Biochemist: The target is the DNA translocase FtsK from Alcaligenaceae, possibly a single domain of it: MGDPDDEPYQLAVNVVLENKVASISAIQRHLAIGYNQAARHLERMERDGIVSAMEPNGHREILWANAPA

The starting antibody Fv is: VH: EVQLEESGPELVKPGASVKISCKASGYTSSIHIDNWLRQKPGQGLEWIGWVFTSVKGYNEKFKDKATLTADTSSSIVYMHLSSLTSDDNAVYFCTRFYFSPNENYWGEGTLLTVSS VL: DILMTQTPLSLPVSLGDQASISCRSSQSVQSSTGINFLEWYLQKPGQSPTLLIYKASERASGVPDRFSGSGSGTDFTLKISRVEAEDLGVYYCFQHRQLPPTFGAGTKLEVK

Here is the predicted structure of the unmutated complex.
């Protein structure tokens, strides 16, 4: 856990990994946060290597075990 | 350099449970996923499950055998194994996977012996 | 589950030889963005596995350049250009494209 300022980011990472979805809307719904906050979390996840850059169709891949079984 | 220290070897009777620990030290602040695997004597590797904070994923084969928890304040990850039989004899490894840079660190392994 | 098939299972070599190990997956481990979720590990006798190659072809930190990985999708190869004594052990390929992540059965690299 560590830095209290990082708890919102860690919760967003939880949403992405648990639900296998890297979308702004999914983060907004699960955390009840605004569009800009959710977007910044995903941009940080991209810098941290958790998700891919956004594709032209608006999709991002999760860079750990993302295909359905 | 990240180092993973596993708890020592375990000798248990059939039907017992055991809790194996994995303490991380020397780590960075990068986001990581912790994993558990096992290696039966003379055999290959099997992935058991992963944990990130409260989020967990399990190999279906182990969903009724293993329970993973994490204590992020102490940097310790635990694996609880239940209803042990001799089929569970193995060395159990914890690993820590970092997304960036892409690295995967391994503990030295915990030998579990279930007496017959 | 994605089955990872390694060949050969045993690879006797003389020191200084080139070695080549194959790994084939039952399903593609390549993502829609072209990333291959394929890693190679070496387990030396009495030790834990250590990461050699990630994303099919990228050497992990500290891995000598005599190790190289290639391939994509379902077919992958690990090559060692000049085998040294410290390279002996069991090599595993590993996919983490799909849960559960799975390993090949291993290839034992040993002296003739």

Structural biologist: All the structures and binding effects here are computed predictions, not measurements.

Biochemist: I'll number each chain sequentially, with H: for heavy, L: for light and no prefix for the target. What does H:F99Y do? That CDR-H3 phenylalanine rests against G49, I50 and W64.

Structural biologist: Computed binding goes down. The variant has no reliable pose, so its contacts are unknown, but an added hydroxyl may suit this largely nonpolar patch poorly.

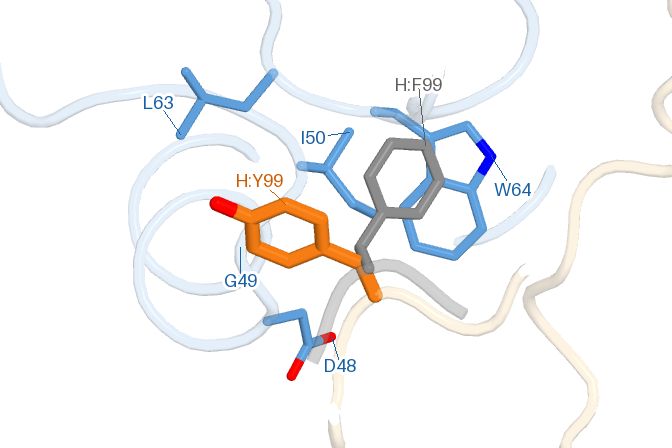
H:F99Y near G49, I50 and W64, with the old side chain gray, the new one orange and target residues blue. These views use one predicted model apiece and draw its polar contacts as dashes; the text goes by what most predictions agree on, which may be fewer bonds.

Biochemist: What about H:V55R in CDR-H2, where valine touches N14, L17 and E18?

Structural biologist: It is expected to be a much weaker binder. Arginine might pair with E18, but no dependable pose emerges. Perhaps a long, charged side chain cannot replace valine's compact fit against this helix.

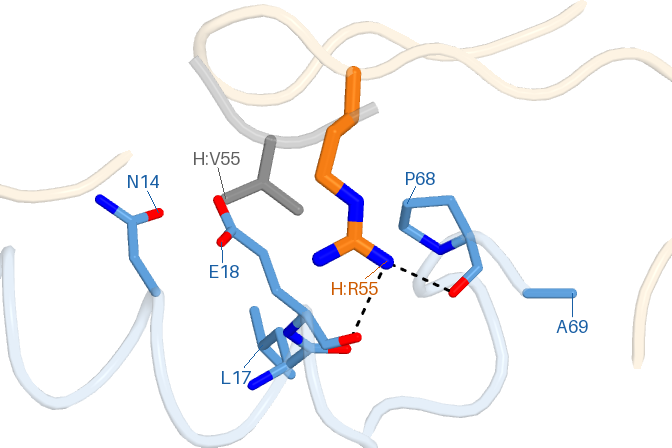
H:V55R beside N14, L17 and E18.

Biochemist: Suppose H:F99I comes with L:Q98W? Besides the H:F99 contacts, that involves a CDR-L3 glutamine that lies against P68 and A69 and hydrogen-bonds to the P68 backbone.

Structural biologist: Predicted affinity decreases, and the pose is again uncertain. Losing the aromatic ring or the glutamine's hydrogen bond could be responsible. The starting design remains the template.

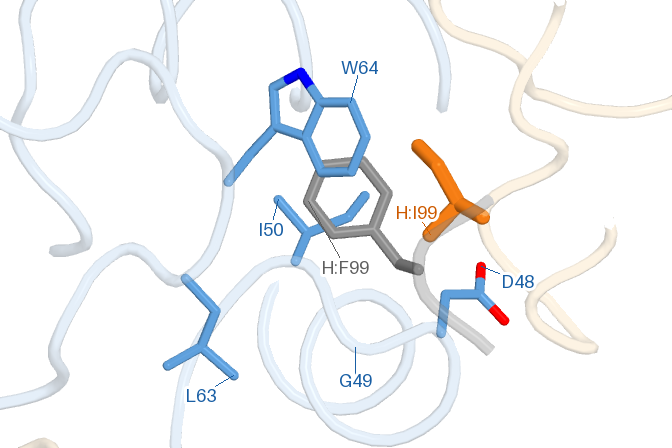
H:F99I with G49, I50 and W64.

Biochemist: How do H:I33L and L:F37L fare together? The CDR-H1 isoleucine touches W64, and the CDR-L1 phenylalanine touches L63.

Structural biologist: This variant is predicted to bind more tightly and becomes the template. Both leucines keep those partners. L:H96 gains a hydrogen bond to the L63 backbone and L:T33 meets S52, while L:R97 loses its packing against A67. The reshaped hydrophobic surface may seat this loop better, though neither mutation can be credited alone.

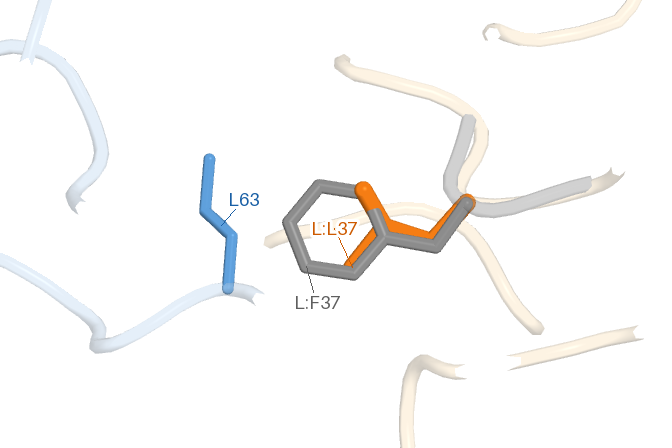
L:F37L beside L63, with the old binder overlaid on the new pose.

Biochemist: And H:F97L? In this template, that CDR-H3 ring makes no consistent target contact.

Structural biologist: Computed binding falls. Leucine reaches W64, and some neighbours gain contacts, but H:F99 leaves I50, L:S32 loses a hydrogen bond to E55, and L:R97 loses a salt bridge with E61. The ring probably supports the surrounding loops.

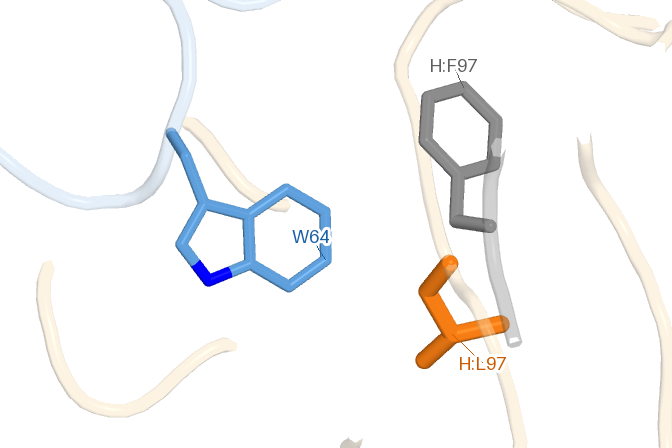
H:F97L beside W64, with the old binder overlaid on the new pose.

Biochemist: What happens with H:I31P in CDR-H1, where isoleucine meets Y9 and Q10?

Structural biologist: Predicted affinity is essentially unchanged, so the template stays. Proline keeps Y9 and gives up Q10, suggesting that a compact nonpolar residue is enough here.

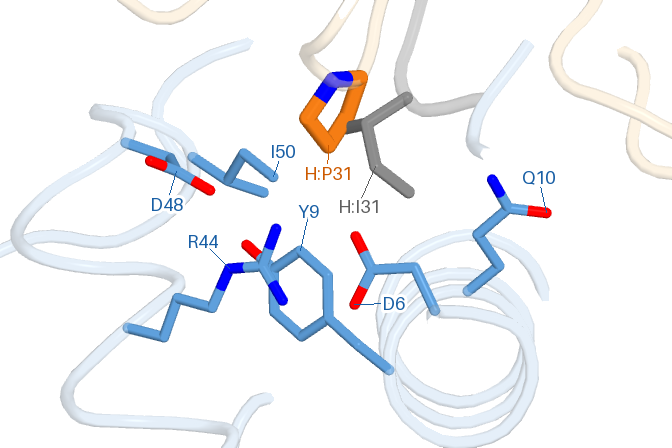
H:I31P near Y9, Q10 and I50.

Biochemist: H:N102 in CDR-H3 has no persistent contact with the target. What does H:N102Y do?

Structural biologist: It is expected to be a stronger binder, and the mutation joins the template. Tyrosine makes no persistent contact either, although L:L99 gains a backbone-to-backbone hydrogen bond with N66. The effect may be indirect, and the contacts don't really explain it.

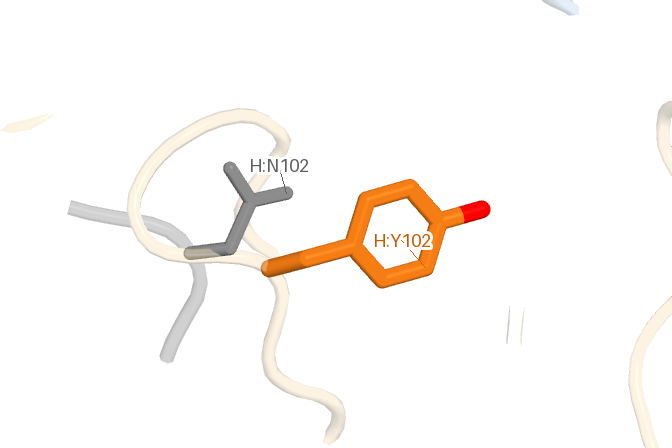
H:N102Y, with no target residue near enough to show.

Biochemist: How about L:S32N in CDR-L1? Serine hydrogen-bonds to E55 and E61, with a backbone hydrogen bond to E61 too.

Structural biologist: Computed binding stays about level, and the template keeps serine. Asparagine retains the E55 bond and the backbone bond to E61. Added packing against E55 may offset the lost side-chain bond to E61.

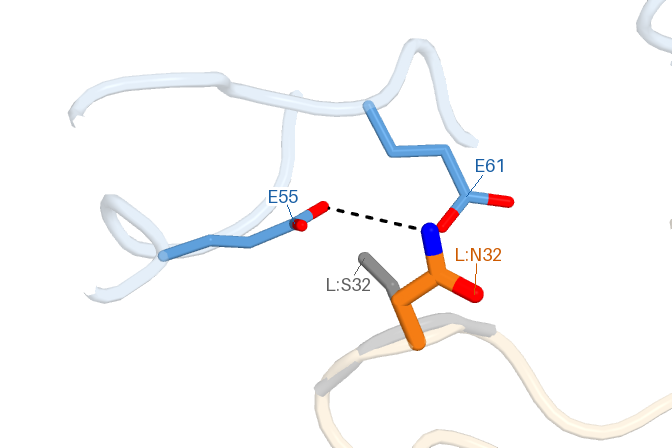
L:S32N with E55 and E61.

Biochemist: And next door, L:S31H? That serine only grazes E61 and L63.

Structural biologist: Predicted affinity decreases sharply. Histidine presses against both residues, but L:S32 loses its hydrogen bonds to E61, including the backbone one, and L:T33 leaves S52. The larger ring likely pushes CDR-L1 out of position.

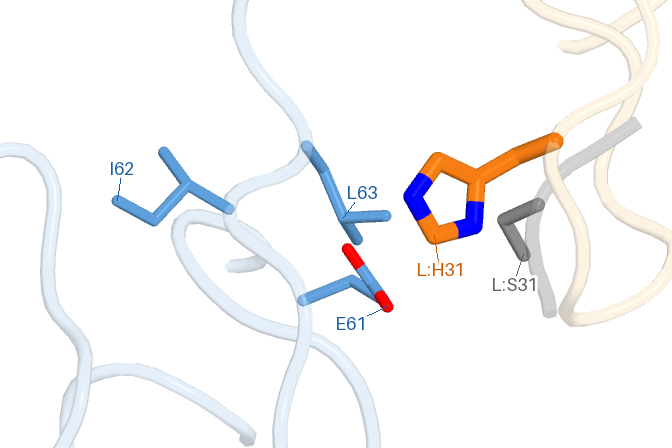
L:S31H near E61, I62 and L63.

Biochemist: What about L:H96F with L:P101I in CDR-L3? Histidine lies against W64 and hydrogen-bonds to the L63 backbone, while its own backbone pairs with A65. Proline touches A65.

Structural biologist: The pair is predicted to bind more weakly. Phenylalanine keeps W64 and the A65 pairing but cannot make the L63 bond. Isoleucine touches W64 and A65, and H:N35 gains W64 as L:F94 loses it. Either the missing hydrogen bond or the loss of proline's rigidity could matter.

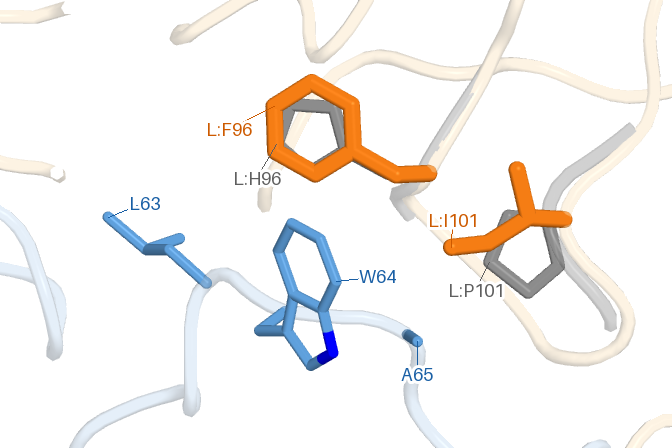
L:H96F and L:P101I around L63, W64 and A65.

Biochemist: Take H:S100D with L:S32T. The CDR-H3 serine sits against D48, and the light-chain serine bonds to E55 and E61.

Structural biologist: Computed binding goes down. Threonine preserves the hydrogen bonds, whereas aspartate puts a negative charge beside D48. H:F99 gains D48, but H:I31 loses V13 and I50, and H:W50 loses W64. Repulsion is the likelier cause, though it isn't isolated.

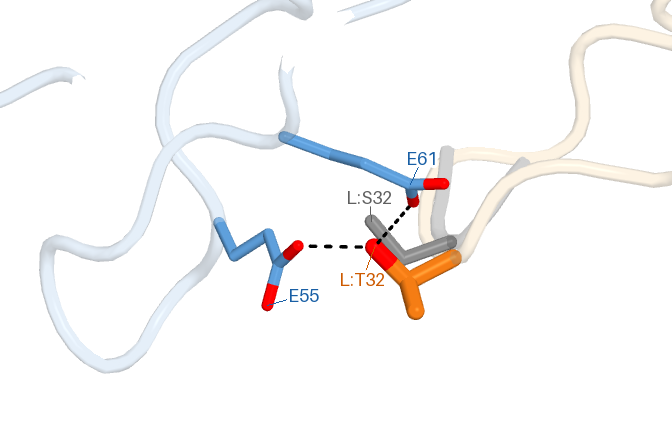
L:S32T with E55 and E61.

Biochemist: What if H:F99V is combined with L:H96I? The phenylalanine covers G49, I50 and W64, and the histidine engages L63, W64 and A65.

Structural biologist: That is expected to be a far weaker binder. Valine touches D48 and W64 but misses G49 and I50. Isoleucine only brushes L63, with the histidine's hydrogen bonds gone, and other heavy-chain contacts rearrange. Together, these branched side chains probably fit the surface around W64 poorly.

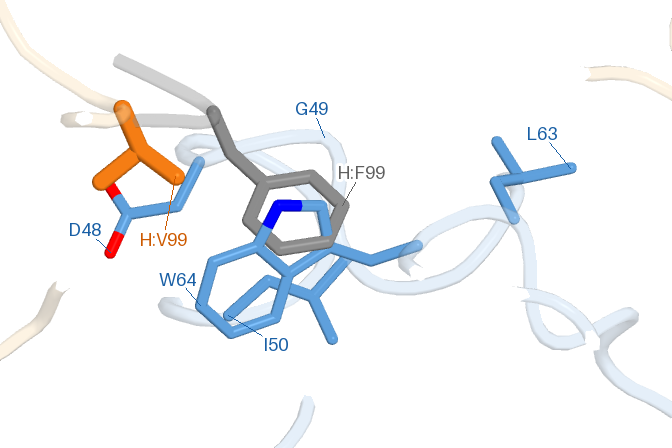
H:F99V near D48, G49, I50 and W64.

Biochemist: And H:F52V with L:F94I? The CDR-H2 ring spans V13, N14 and L17, while the CDR-L3 ring meets W64.

Structural biologist: Predicted affinity drops steeply. Valine keeps only L17, isoleucine has no lasting contact, and H:I31 loses V13. Both replacements seem too small to cover the same surface, though their shares of the loss are unknown.

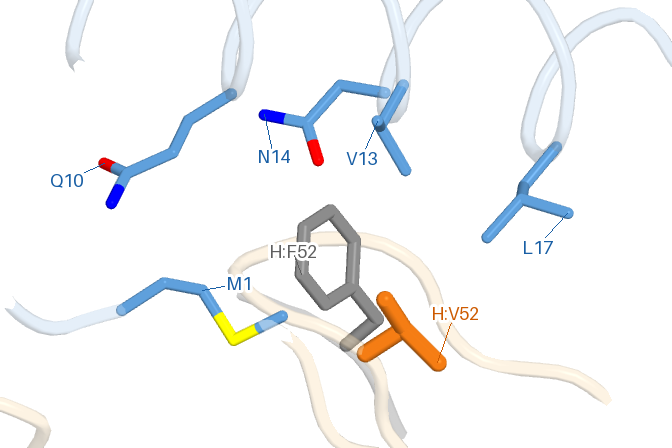
H:F52V beside V13, N14 and L17.

Biochemist: What does H:F99Y do in the current template, where phenylalanine still touches G49, I50 and W64?

Structural biologist: Computed binding goes down here too. This time there is a pose: tyrosine contacts D48, G49 and I50 but leaves W64, and H:S100 loses D48. Accommodating the hydroxyl may draw the ring away from the tryptophan.

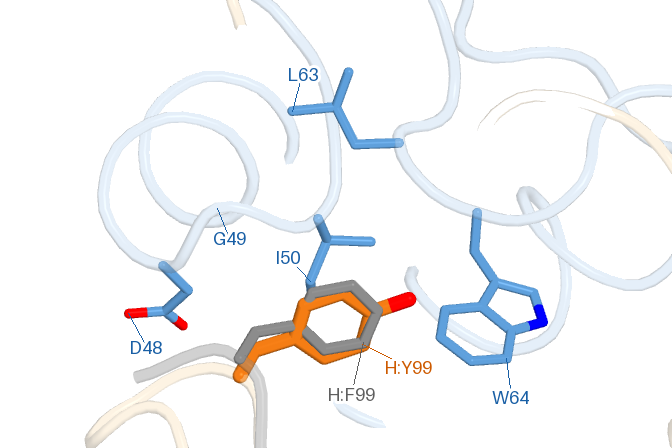
H:F99Y with D48, G49, I50 and W64.

Biochemist: How about H:L33F with L:R97E? Leucine touches W64. The CDR-L3 arginine forms a salt bridge with E61 and pairs backbones with N66.

Structural biologist: The variant is predicted to bind much more weakly. Phenylalanine reaches L17 as well as W64, but H:I31 loses V13 and I50. Glutamate keeps a backbone bond to N66 while placing its negative charge near E61. Turning attraction into repulsion is a plausible cause, though the bulkier ring may contribute.

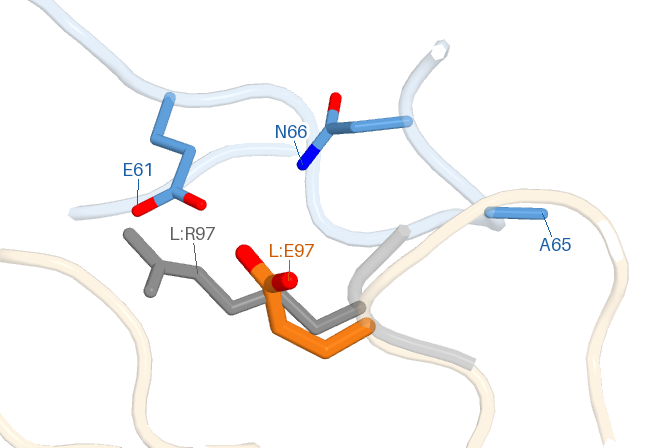
L:R97E near E61, A65 and N66.

Biochemist: What about H:N35W in CDR-H1, where asparagine just skims W64?

Structural biologist: Predicted affinity decreases. The new tryptophan contacts W64, as does H:Y102, but H:W50 loses it and H:I31 leaves V13 and I50. The extra bulk seems to displace existing packing.

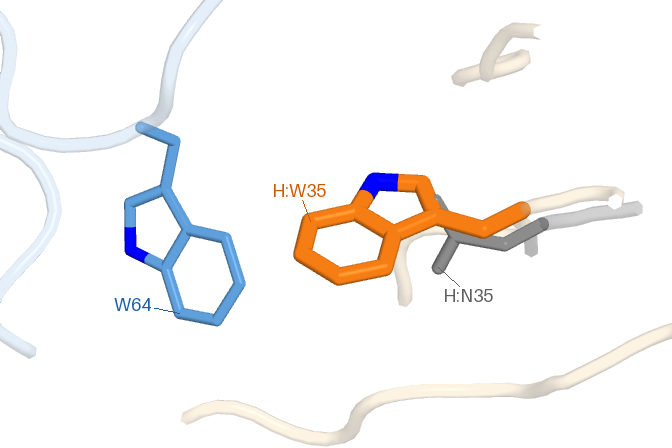
H:N35W beside W64.

Biochemist: And H:F97G? In the present template, that ring rests against W64.

Structural biologist: Computed binding falls a long way. Glycine makes no stable contact, H:F99 loses G49, and H:I31 loses V13 and I50. Removing the ring probably leaves a cavity and loosens CDR-H3, consistent with the supporting role that the leucine variant suggests.

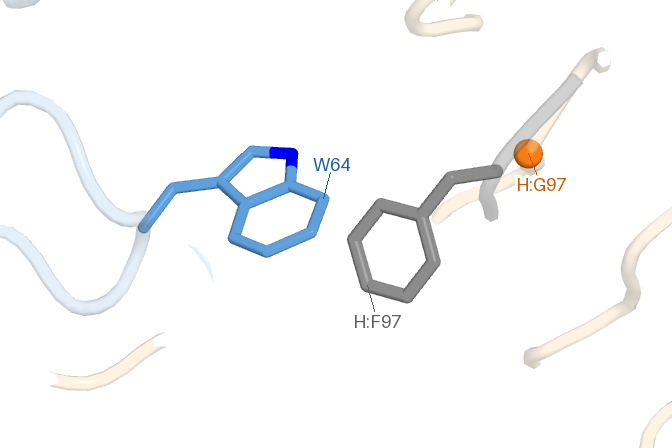
H:F97G beside W64.

Biochemist: What does H:I31V do? Isoleucine now touches Y9, Q10, V13 and I50.

Structural biologist: It is predicted to bind more tightly and becomes the template. Valine keeps Y9 and V13, while H:F52 loses L17. Neighbouring H:S30 gains packing and a hydrogen bond with D6, plus a backbone hydrogen bond to Q10. The shorter side chain may let CDR-H1 settle against the helix. Proline brings no such gain, so shape probably matters as well as size.

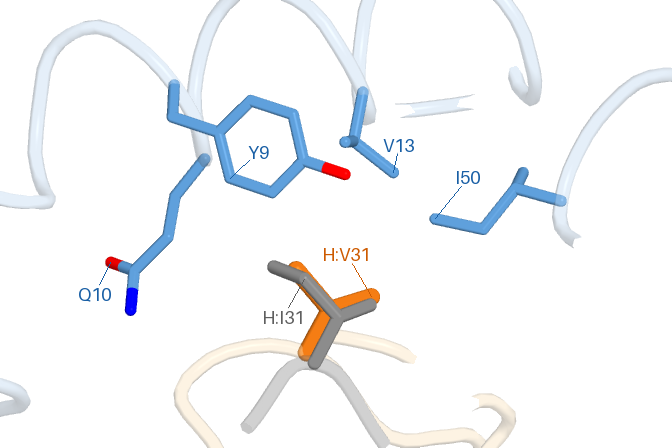
H:I31V among Y9, Q10, V13 and I50.

Biochemist: Which design comes out best overall?

Structural biologist: The one carrying H:I31V, H:I33L, H:N102Y and L:F37L, which is expected to be a much stronger binder than the start and has a confidently predicted interface: VH: EVQLEESGPELVKPGASVKISCKASGYTSSVHLDNWLRQKPGQGLEWIGWVFTSVKGYNEKFKDKATLTADTSSSIVYMHLSSLTSDDNAVYFCTRFYFSPYENYWGEGTLLTVSS VL: DILMTQTPLSLPVSLGDQASISCRSSQSVQSSTGINLLEWYLQKPGQSPTLLIYKASERASGVPDRFSGSGSGTDFTLKISRVEAEDLGVYYCFQHRQLPPTFGAGTKLEVK

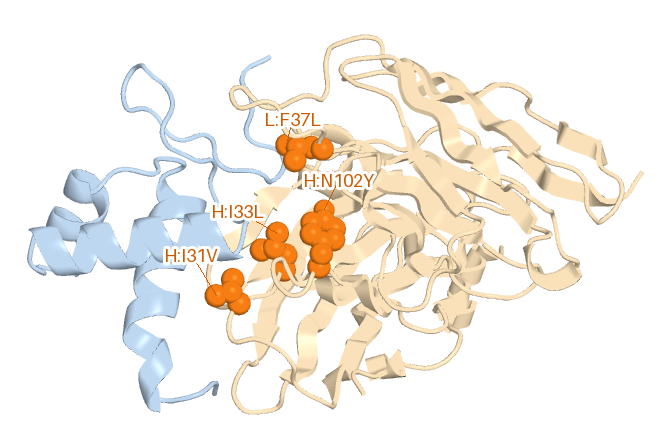
The final complex, with the target pale blue, the binder pale orange and side chains that differ from the start as orange spheres.

Biochemist: So what does this target want from a binder?

Structural biologist: The predictions favor a fitted, largely hydrophobic pocket for W64, lined by H:L33, H:W47, H:W50, H:F97, H:F99, L:F94 and L:H96, with L:L37 against L63. Phenylalanine is preferred over the alternatives tried at H:97 and H:99. Along the helix from D6 to E18, they favor compact valines at H:31 and H:55, with H:S30 and H:T53 supplying hydrogen bonds and H:F52 against N14. Tyrosine at H:102 is favored for unclear reasons.

On the light chain, the modelled interface uses a small hydrogen-bond donor at L:32 for E55 and E61, a positive L:R97 opposite E61, and CDR-L3 hydrogen bonds to the backbone from L63 to P68, including one from the L:H96 side chain.

The predictions argue against bulk at L:31 and H:35, arginine at H:55, and shrinking the ring at H:97. With less certainty, since those mutations come in pairs, they also disfavor shrinking H:F52 and L:F94, replacing L:H96 with a nonpolar residue, and placing negative charge beside D48 or E61.